# Editing a minibinder against ClpS

The target is the bacterial ATP-dependent Clp protease adapter protein ClpS.

Target sequence: MGASTSTIQKTRVKVKEPKRYKVIMHNDDFTSMEFVIFVLMNIFNKNEMEANDLMMKVHKGGSAIVGTYSYDIAKSKMEKTTALARQEGFPFKVTIEVV

Starting binder: DDDDEDERRNEIYAALLLEFSRQMRALRRRLRRAGASGEEAERAMRALVDAFIEANAGALSPEQVEFLRRIFEWHLAKYLRRLAQ

Predicted starting complex, target first:
């Protein structure tokens, strides 16, 4: 009685990793410092120290990367931030860019 | 645990920052409409930040109080720059 010994070899498919997007905040002369801190803490989940550091980078450096996410998350955070900024009367500019 | 408490405190502080921003911006608009001098504006804005800190003393650390005072200075400087133009 012969047993079949054929082995099914599983094919490994290498899945391409999704592109990541950095979210960039841009300084302007009208958006208040405390609004930027609020957004960093509430939308970007930064703690107080991180938010203060990033706000200062935006203020002094003209812009700063505040996080890196999948496209959908980066776009959602950018849109949420922009909508809140307009609701508060600020021209605050937030962009996303492939890493 | 301590991480959850920190997140709660961050949420409270962030909400206070937004509220402070709204009050200070409303004050700046009123001062501009009234034609307030730099001295009048400084007096009014200082009174607002002092009252805000007093009303929220139990929710603010000394470092956060110091930061609110720096924010006050930023708003005052912005008002004074506009007066000079």
């Amino acid at each position: 009685m012969g047993a079949s010994t054929s082995t099914i070899q599983k094919t490994r498919v290498k899945v391409k990793e999704p592109k990541r997007y950095k979210v960039i905040m841009h300084n302007d002369d009208f958006t208040s410092m405390e609004f930027v801190i609020f957004v960093l803490m509430n939308i970007f989940n930064k703690n107080e120290m991180e938010a203060n550091d990033l706000m200062m980078k935006v203020h002094k450096g003209g812009s700063a990367i505040v996080g890196t996410y999948s496209y959908d998350i980066a776009k959602s955070k950018m849109e949420k931030t922009t909508a809140l900024a307009r609701q508060e009367g600020f021209p605050f500019k937030v962009t996303i860019e492939v890493v | 645990d301590d991480d959850d408490e920190d997140e709660r405190r961050n949420e409270i502080y962030a909400a206070l920052l937004l509220e402070f921003s709204r009050q200070m911006r409303a004050l700046r608009r009123r001062l501009r409409r009234a034609g307030a001098s730099g001295e009048e504006a400084e007096r009014a804005m200082r009174a607002l930040v002092d009252a805000f800190i007093e009303a929220n003393a139990g929710a603010l650390s000394p470092e956060q109080v110091e930061f609110l005072r720096r924010i006050f200075e930023w708003h005052l400087a912005k008002y004074l720059r506009r007066l000079a133009q």

Every structure and change in binding described here is a computed prediction, not a measurement.

## W74A

For the W74A variant, the predicted strength of binding shrinks sharply. The binder's Trp74, on helix 3, rests against the target's Ser32 and Met33. Alanine leaves no reliably modelled complex, suggesting that this spot needs a larger side chain.

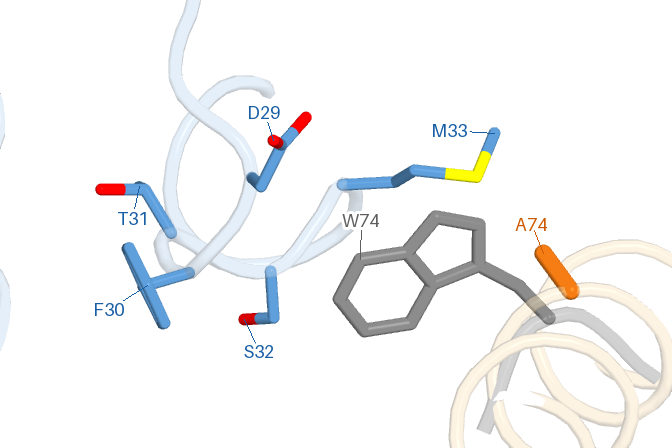
W74A overlaid on the earlier pose near target Ser32 and Met33, with the old side chain gray, the new one orange and target residues blue. Only one of the repeated predictions is pictured each time, with dashes for its possible hydrogen bonds; some don't hold up in repeat predictions, and the text doesn't count them.

## S21Q and R25V

Under S21Q and R25V, predicted affinity moves far downward. On binder helix 1, Ser21 hydrogen bonds to target Ser32 and Glu34, while Arg25 forms a salt bridge with target Glu88 and touches Phe90. The variant cannot be placed with confidence, and either edit could be responsible.

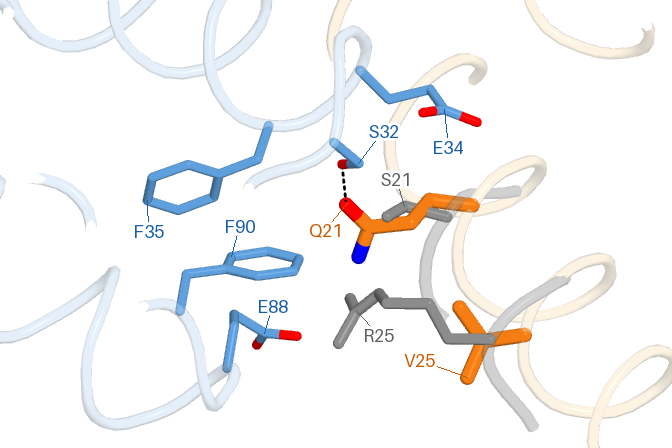
S21Q and R25V beside target Ser32, Glu34, Glu88 and Phe90.

## L18K and R22E

Carrying L18K and R22E, the binder is predicted to interact much more weakly than the running best. In helix 1, Leu18 lies against target Phe38 and Glu88, and Arg22 pairs with that glutamate. No dependable pose emerges, plausibly because lysine brings charge to an oily surface and the two glutamates repel.

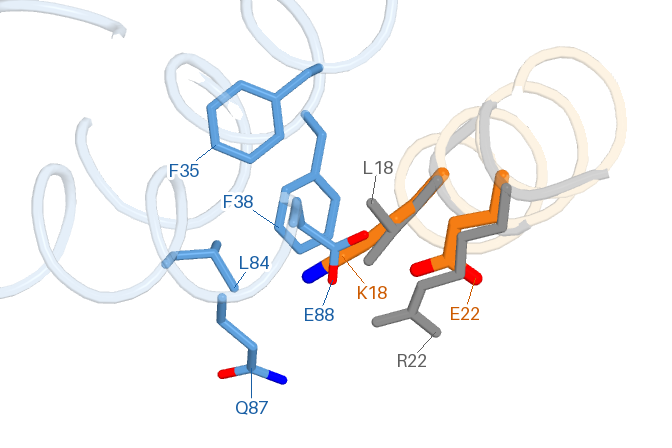
L18K and R22E overlaid on the earlier pose near target Phe38 and Glu88.

## R25I and W74F

With R25I and W74F in place, predicted binding rises. Binder Ile25 gives up arginine's bonds to target Glu88 but keeps Phe90, while binder Phe74 keeps target Met33 and releases Ser32. Elsewhere, the binder's Phe20 and Lys78 settle against target Glu34 and Asp29 respectively, and its Ser21 loses the hydrogen bond to Glu34.

Compact hydrophobic groups may suit Phe90 and Met33, though neither edit can be credited alone. This variant becomes the running best.

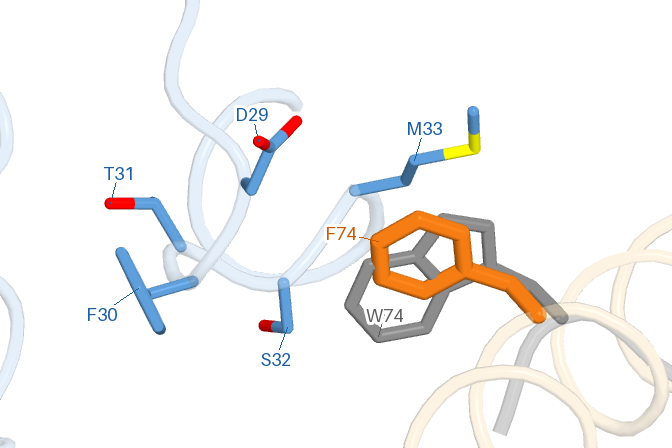
W74F beside target Ser32 and Met33.

## L17A and F72L

The variant with L17A and F72L shows much poorer predicted binding. Binder Leu17, on helix 1, covers target Glu34 and Ile37, whereas Phe72, on binder helix 3, makes no lasting target contact. The variant's placement is uncertain; lost interface packing or a disturbed binder fold could be the cause.

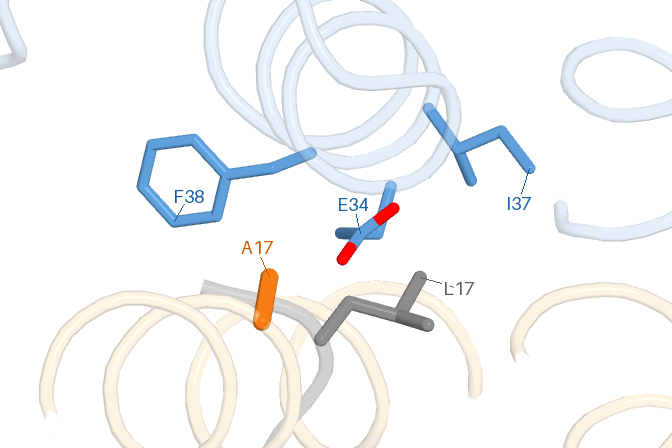
L17A overlaid on the earlier pose near target Glu34, Ile37 and Phe38.

## A15S and R70V

After A15S and R70V, predicted affinity is improved over the running best. Serine at position 15 of binder helix 1 only grazes target Phe38, as alanine does. On helix 3, Val70 drops arginine's faint contact with target Met56, and binder Lys78 stops leaning on target Asp29. These contacts do not explain the gain. Both edits carry forward.

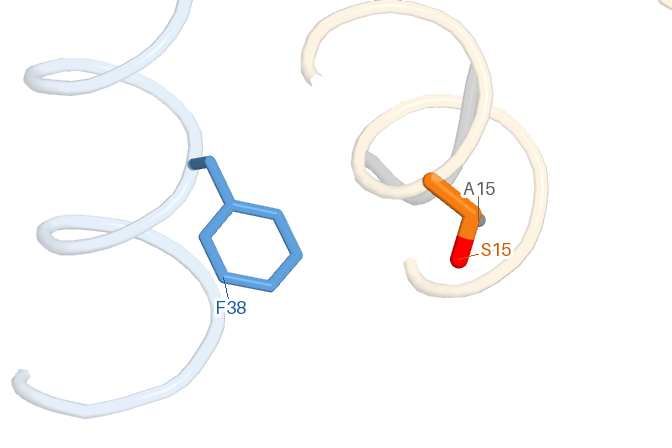
A15S beside target Phe38.

## L17H and R22E

For the L17H and R22E variant, modelled binding strength shrinks greatly, and no convincing complex forms. Histidine puts a polar ring where leucine meets target Glu34 and Ile37, and glutamate reverses the charge facing target Glu88. Either mismatch could account for the loss.

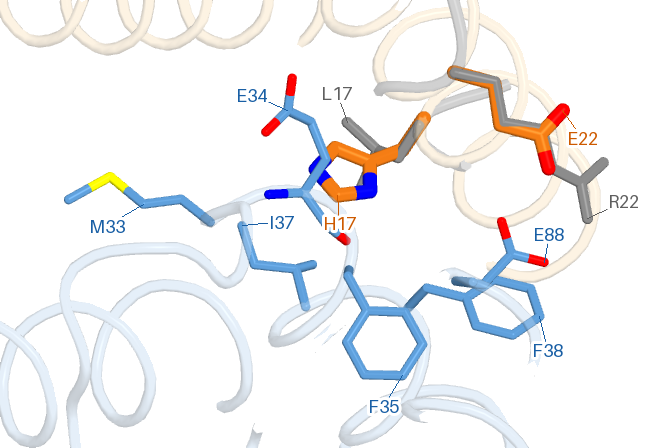
L17H and R22E overlaid on the earlier pose near target Glu34, Ile37 and Glu88.

## F67Y and H75R

Under F67Y and H75R, both on helix 3, computed affinity moves steeply downward. Binder Phe67 nestles against target Ile37, Asn52 and Met55; tyrosine adds a hydrogen bond to the Asn52 backbone but loses Ile37. Binder Arg75 replaces histidine's hydrogen bond and packing at target Glu34 with a salt bridge. The new polar bonds apparently do not repay the altered packing.

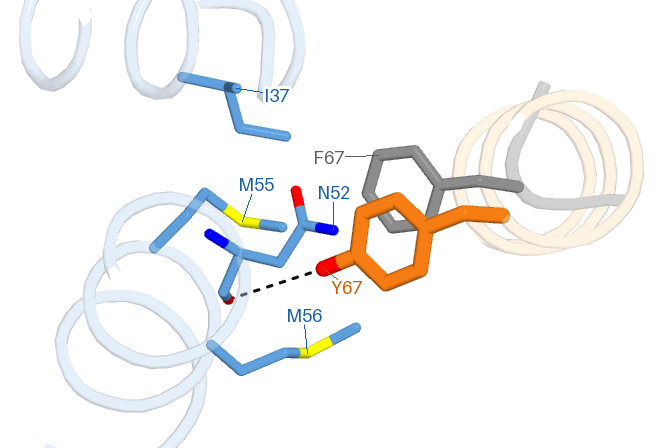
F67Y among target Ile37, Asn52 and Met55.

## L17A

Carrying L17A alone, the binder forms a predicted interaction far weaker than that of the running best. Alanine hardly reaches target Glu34 and loses Ile37, while binder Leu18 trades target Glu88 for Phe35. This isolates position 17, where leucine's hydrophobic bulk appears to fill space that a methyl group cannot.

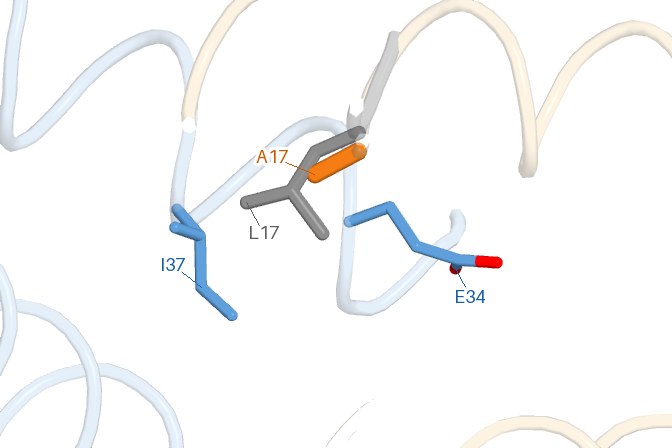
L17A beside target Glu34 and Ile37.

## Q64M and F74Y

With Q64M and F74Y in place, predicted binding falls heavily. On binder helix 3, Met64 still touches target Glu48 but lacks glutamine's hydrogen bond to it. Binder Tyr74 meets target Met33 and His59, just as phenylalanine does. The cost may lie in the missing bond, the added hydroxyl or both.

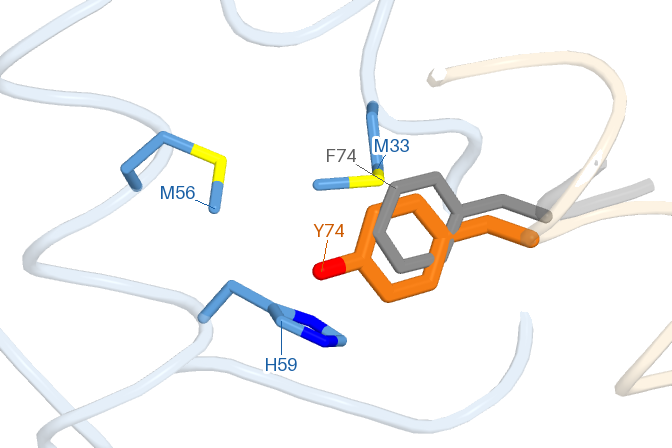
F74Y beside target Met33, Met56 and His59.

## N10R

The N10R variant shows essentially unchanged predicted binding. On binder helix 1, arginine keeps asparagine's contact with target Met41 and adds hydrogen bonds to the backbone of target Met41 and Lys46. Pinning down a flexible, well-hydrated side chain may cost as much as those bonds return. The edit is not kept.

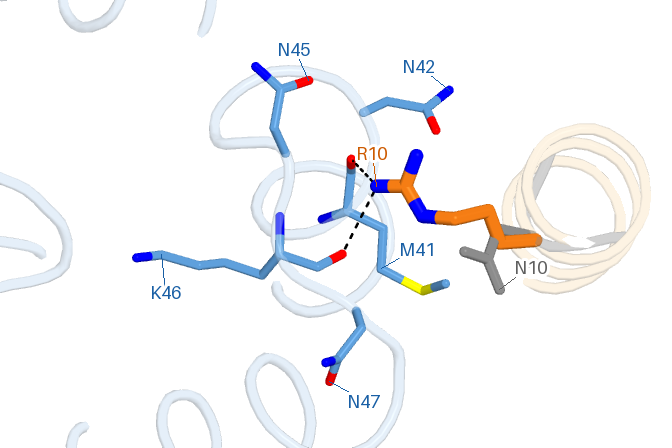
N10R beside target Met41 and Lys46.

## R22P and R81Y

After R22P and R81Y, expected affinity is greatly diminished versus the running best. Binder Pro22 loses the salt bridge to target Glu88, and the binder sits differently on the target. Position 81, on binder helix 3, has no consistent contact before or after. Proline may also distort helix 1, since it cannot donate a backbone hydrogen bond.

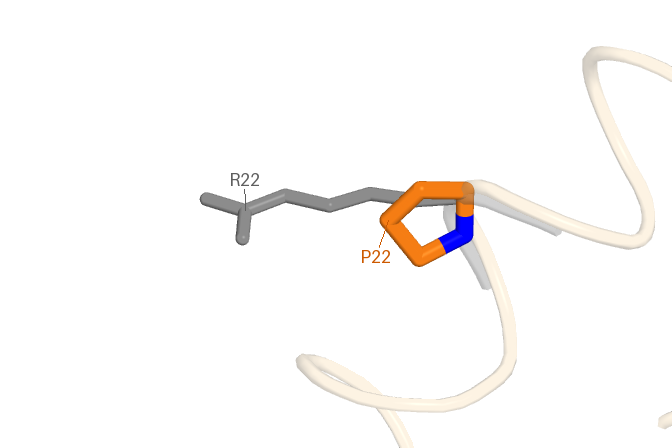
R22P with the old binder overlaid on the new pose, and no target residue near enough to draw.

## L18F and K78F

For the L18F and K78F variant, computed binding strength shrinks markedly. Binder Leu18 fits against target Phe38 and Glu88, and Lys78, on binder helix 3, hydrogen bonds to the backbone of target Thr31. The variant has no trustworthy pose. A ring may crowd the first site and cannot supply the bond at the second.

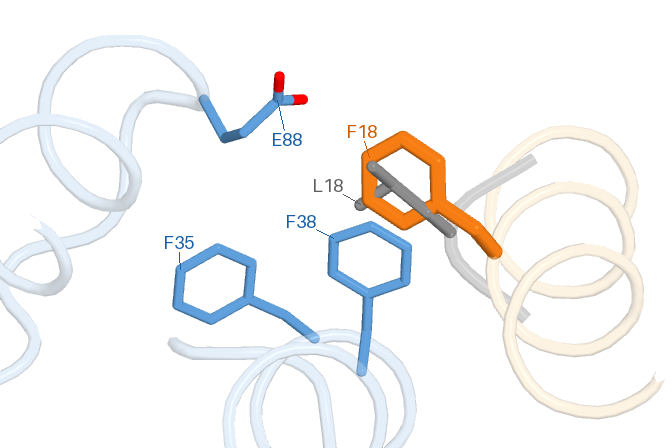
L18F beside target Phe35, Phe38 and Glu88.

## I25N and H75R

Under I25N and H75R, predicted affinity hardly moves. Binder Asn25 still touches target Phe90, binder Arg75 again pairs with target Glu34, and binder Arg22 gains packing against target Glu88. Tolerance of H75R here points toward F67Y as the earlier problem, although the present edits could offset each other. Neither is kept.

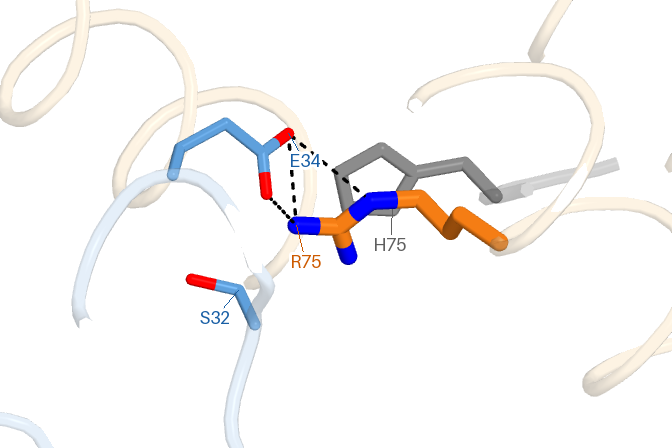
H75R beside target Ser32 and Glu34.

## S15V and Q64H

Carrying S15V and Q64H, the binder is expected to hold the target far more weakly than the running best. Its Val15 still only brushes target Phe38, and its His64 keeps a hydrogen bond to target Glu48 but loses glutamine's packing there. Binder Ala14 also parts from target Met41. A hydrogen bond alone may be insufficient at position 64, though valine could share the blame.

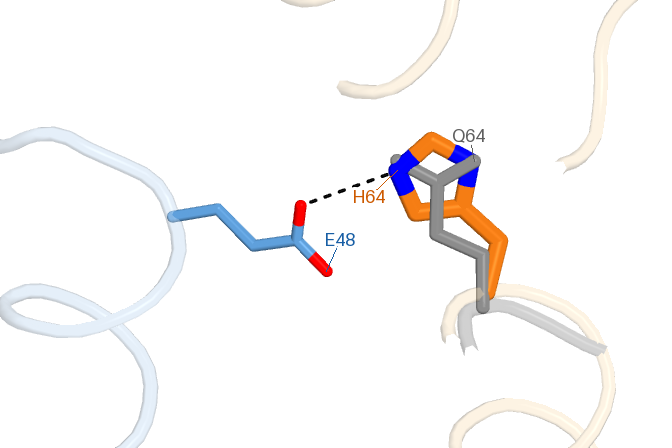
Q64H beside target Glu48.

## I25M

With I25M in place, modelled binding rises. Methionine lies against target Phe90, as isoleucine does, while binder Arg22 gains packing with target Glu88 and binder Phe67 loses target Met55. A flexible, sulfur-containing chain may fit the aromatic ring better, though the contacts alone do not settle this. The variant becomes the running best.

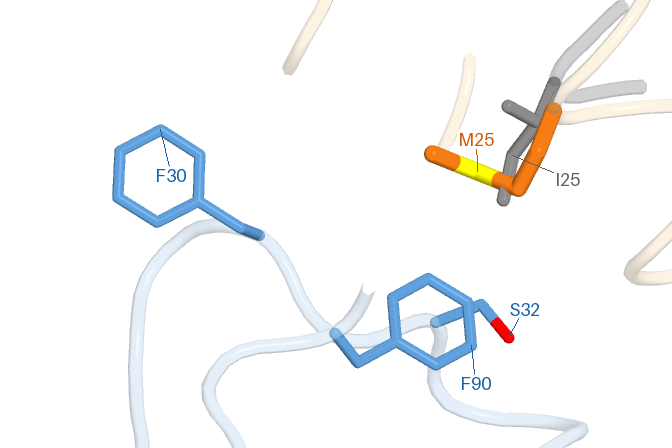
I25M beside target Phe30, Ser32 and Phe90.

## Y13R and A14L

The variant with Y13R and A14L shows far poorer predicted binding and no well-defined pose. On binder helix 1, Tyr13 spans target Met41 and Glu48, and Ala14 tucks against target Phe38 and Met41. Arginine removes an aromatic surface, and leucine may be too large for alanine's space.

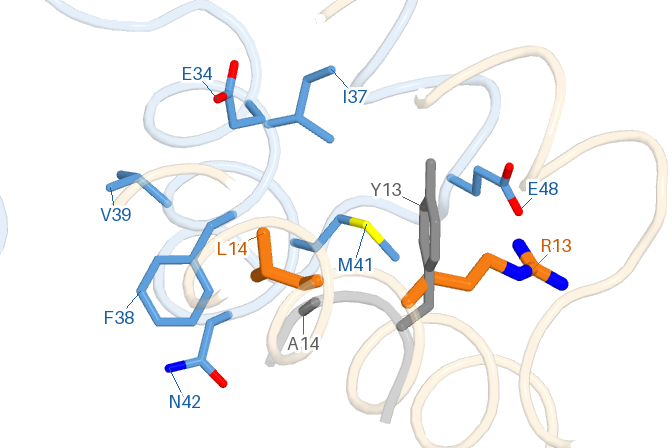
Y13R and A14L overlaid on the earlier pose near target Phe38, Met41 and Glu48.

## Y13K and R22L

After Y13K and R22L, predicted affinity is severely diminished versus the running best. The binder loses both the ring that meets target Met41 and Glu48 and the charge that pairs with target Glu88. It cannot be positioned reliably, and both losses may contribute.

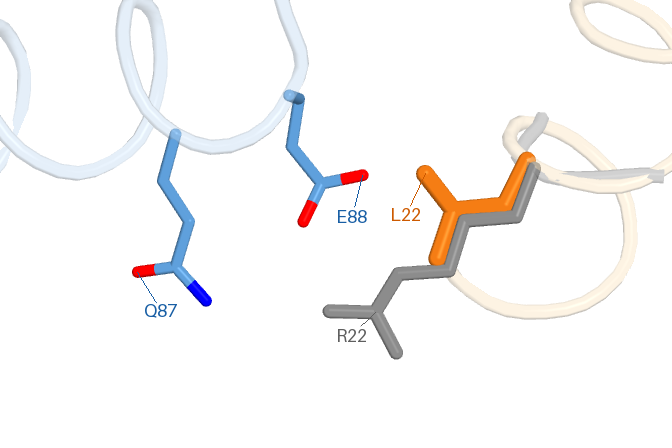
R22L overlaid on the earlier pose near target Gln87 and Glu88.

## What ClpS wants from a binder

The best design overall carries A15S, R25M, R70V and W74F. It is predicted to bind far better than the start, with a confidently modelled interface.

Final binder: DDDDEDERRNEIYASLLLEFSRQMMALRRRLRRAGASGEEAERAMRALVDAFIEANAGALSPEQVEFLRVIFEFHLAKYLRRLAQ

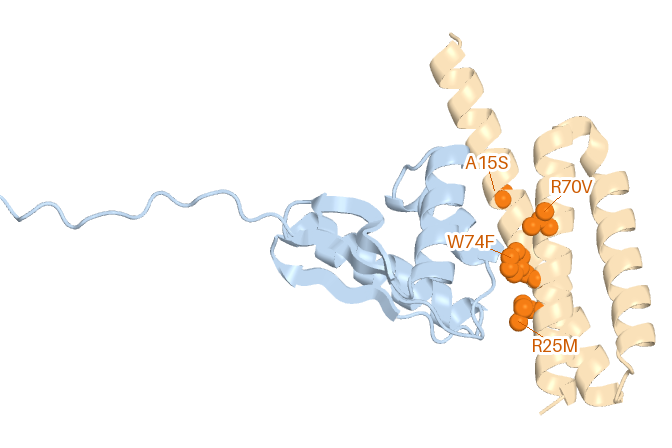
The final complex, with the target pale blue, the binder pale orange and side chains that differ from the start as orange spheres.

The predictions favor a largely hydrophobic face built from binder helices 1 and 3. On helix 1, that means aromatic Tyr13 and small Ala14 at target Met41, Leu17 at target Ile37, Leu18 at target Phe38, and Met25 at target Phe90. On helix 3, it means Phe67 at target Ile37 and Phe74 at target Met33 and His59. Single edits directly support leucine at 17, methionine at 25 and bulk at 74; most other preferences are inferred from paired edits.

Around this face, the favored design keeps polar partners: binder Arg22 for target Glu88, Gln64 for target Glu48, Ser21 for target Ser32, His75 for target Glu34, and Lys78 for the backbone of the target's Asp29 loop.

The predictions argue against trimming binder positions 17 or 74 to alanine. More tentatively, they disfavor replacing Arg22 or Gln64, putting charge at 13 or 18, enlarging 14, 18 or 21, and adding hydroxyls at 67 or 74. Extra hydrogen bonds alone do not ensure better predicted binding, so close packing is worth preserving first.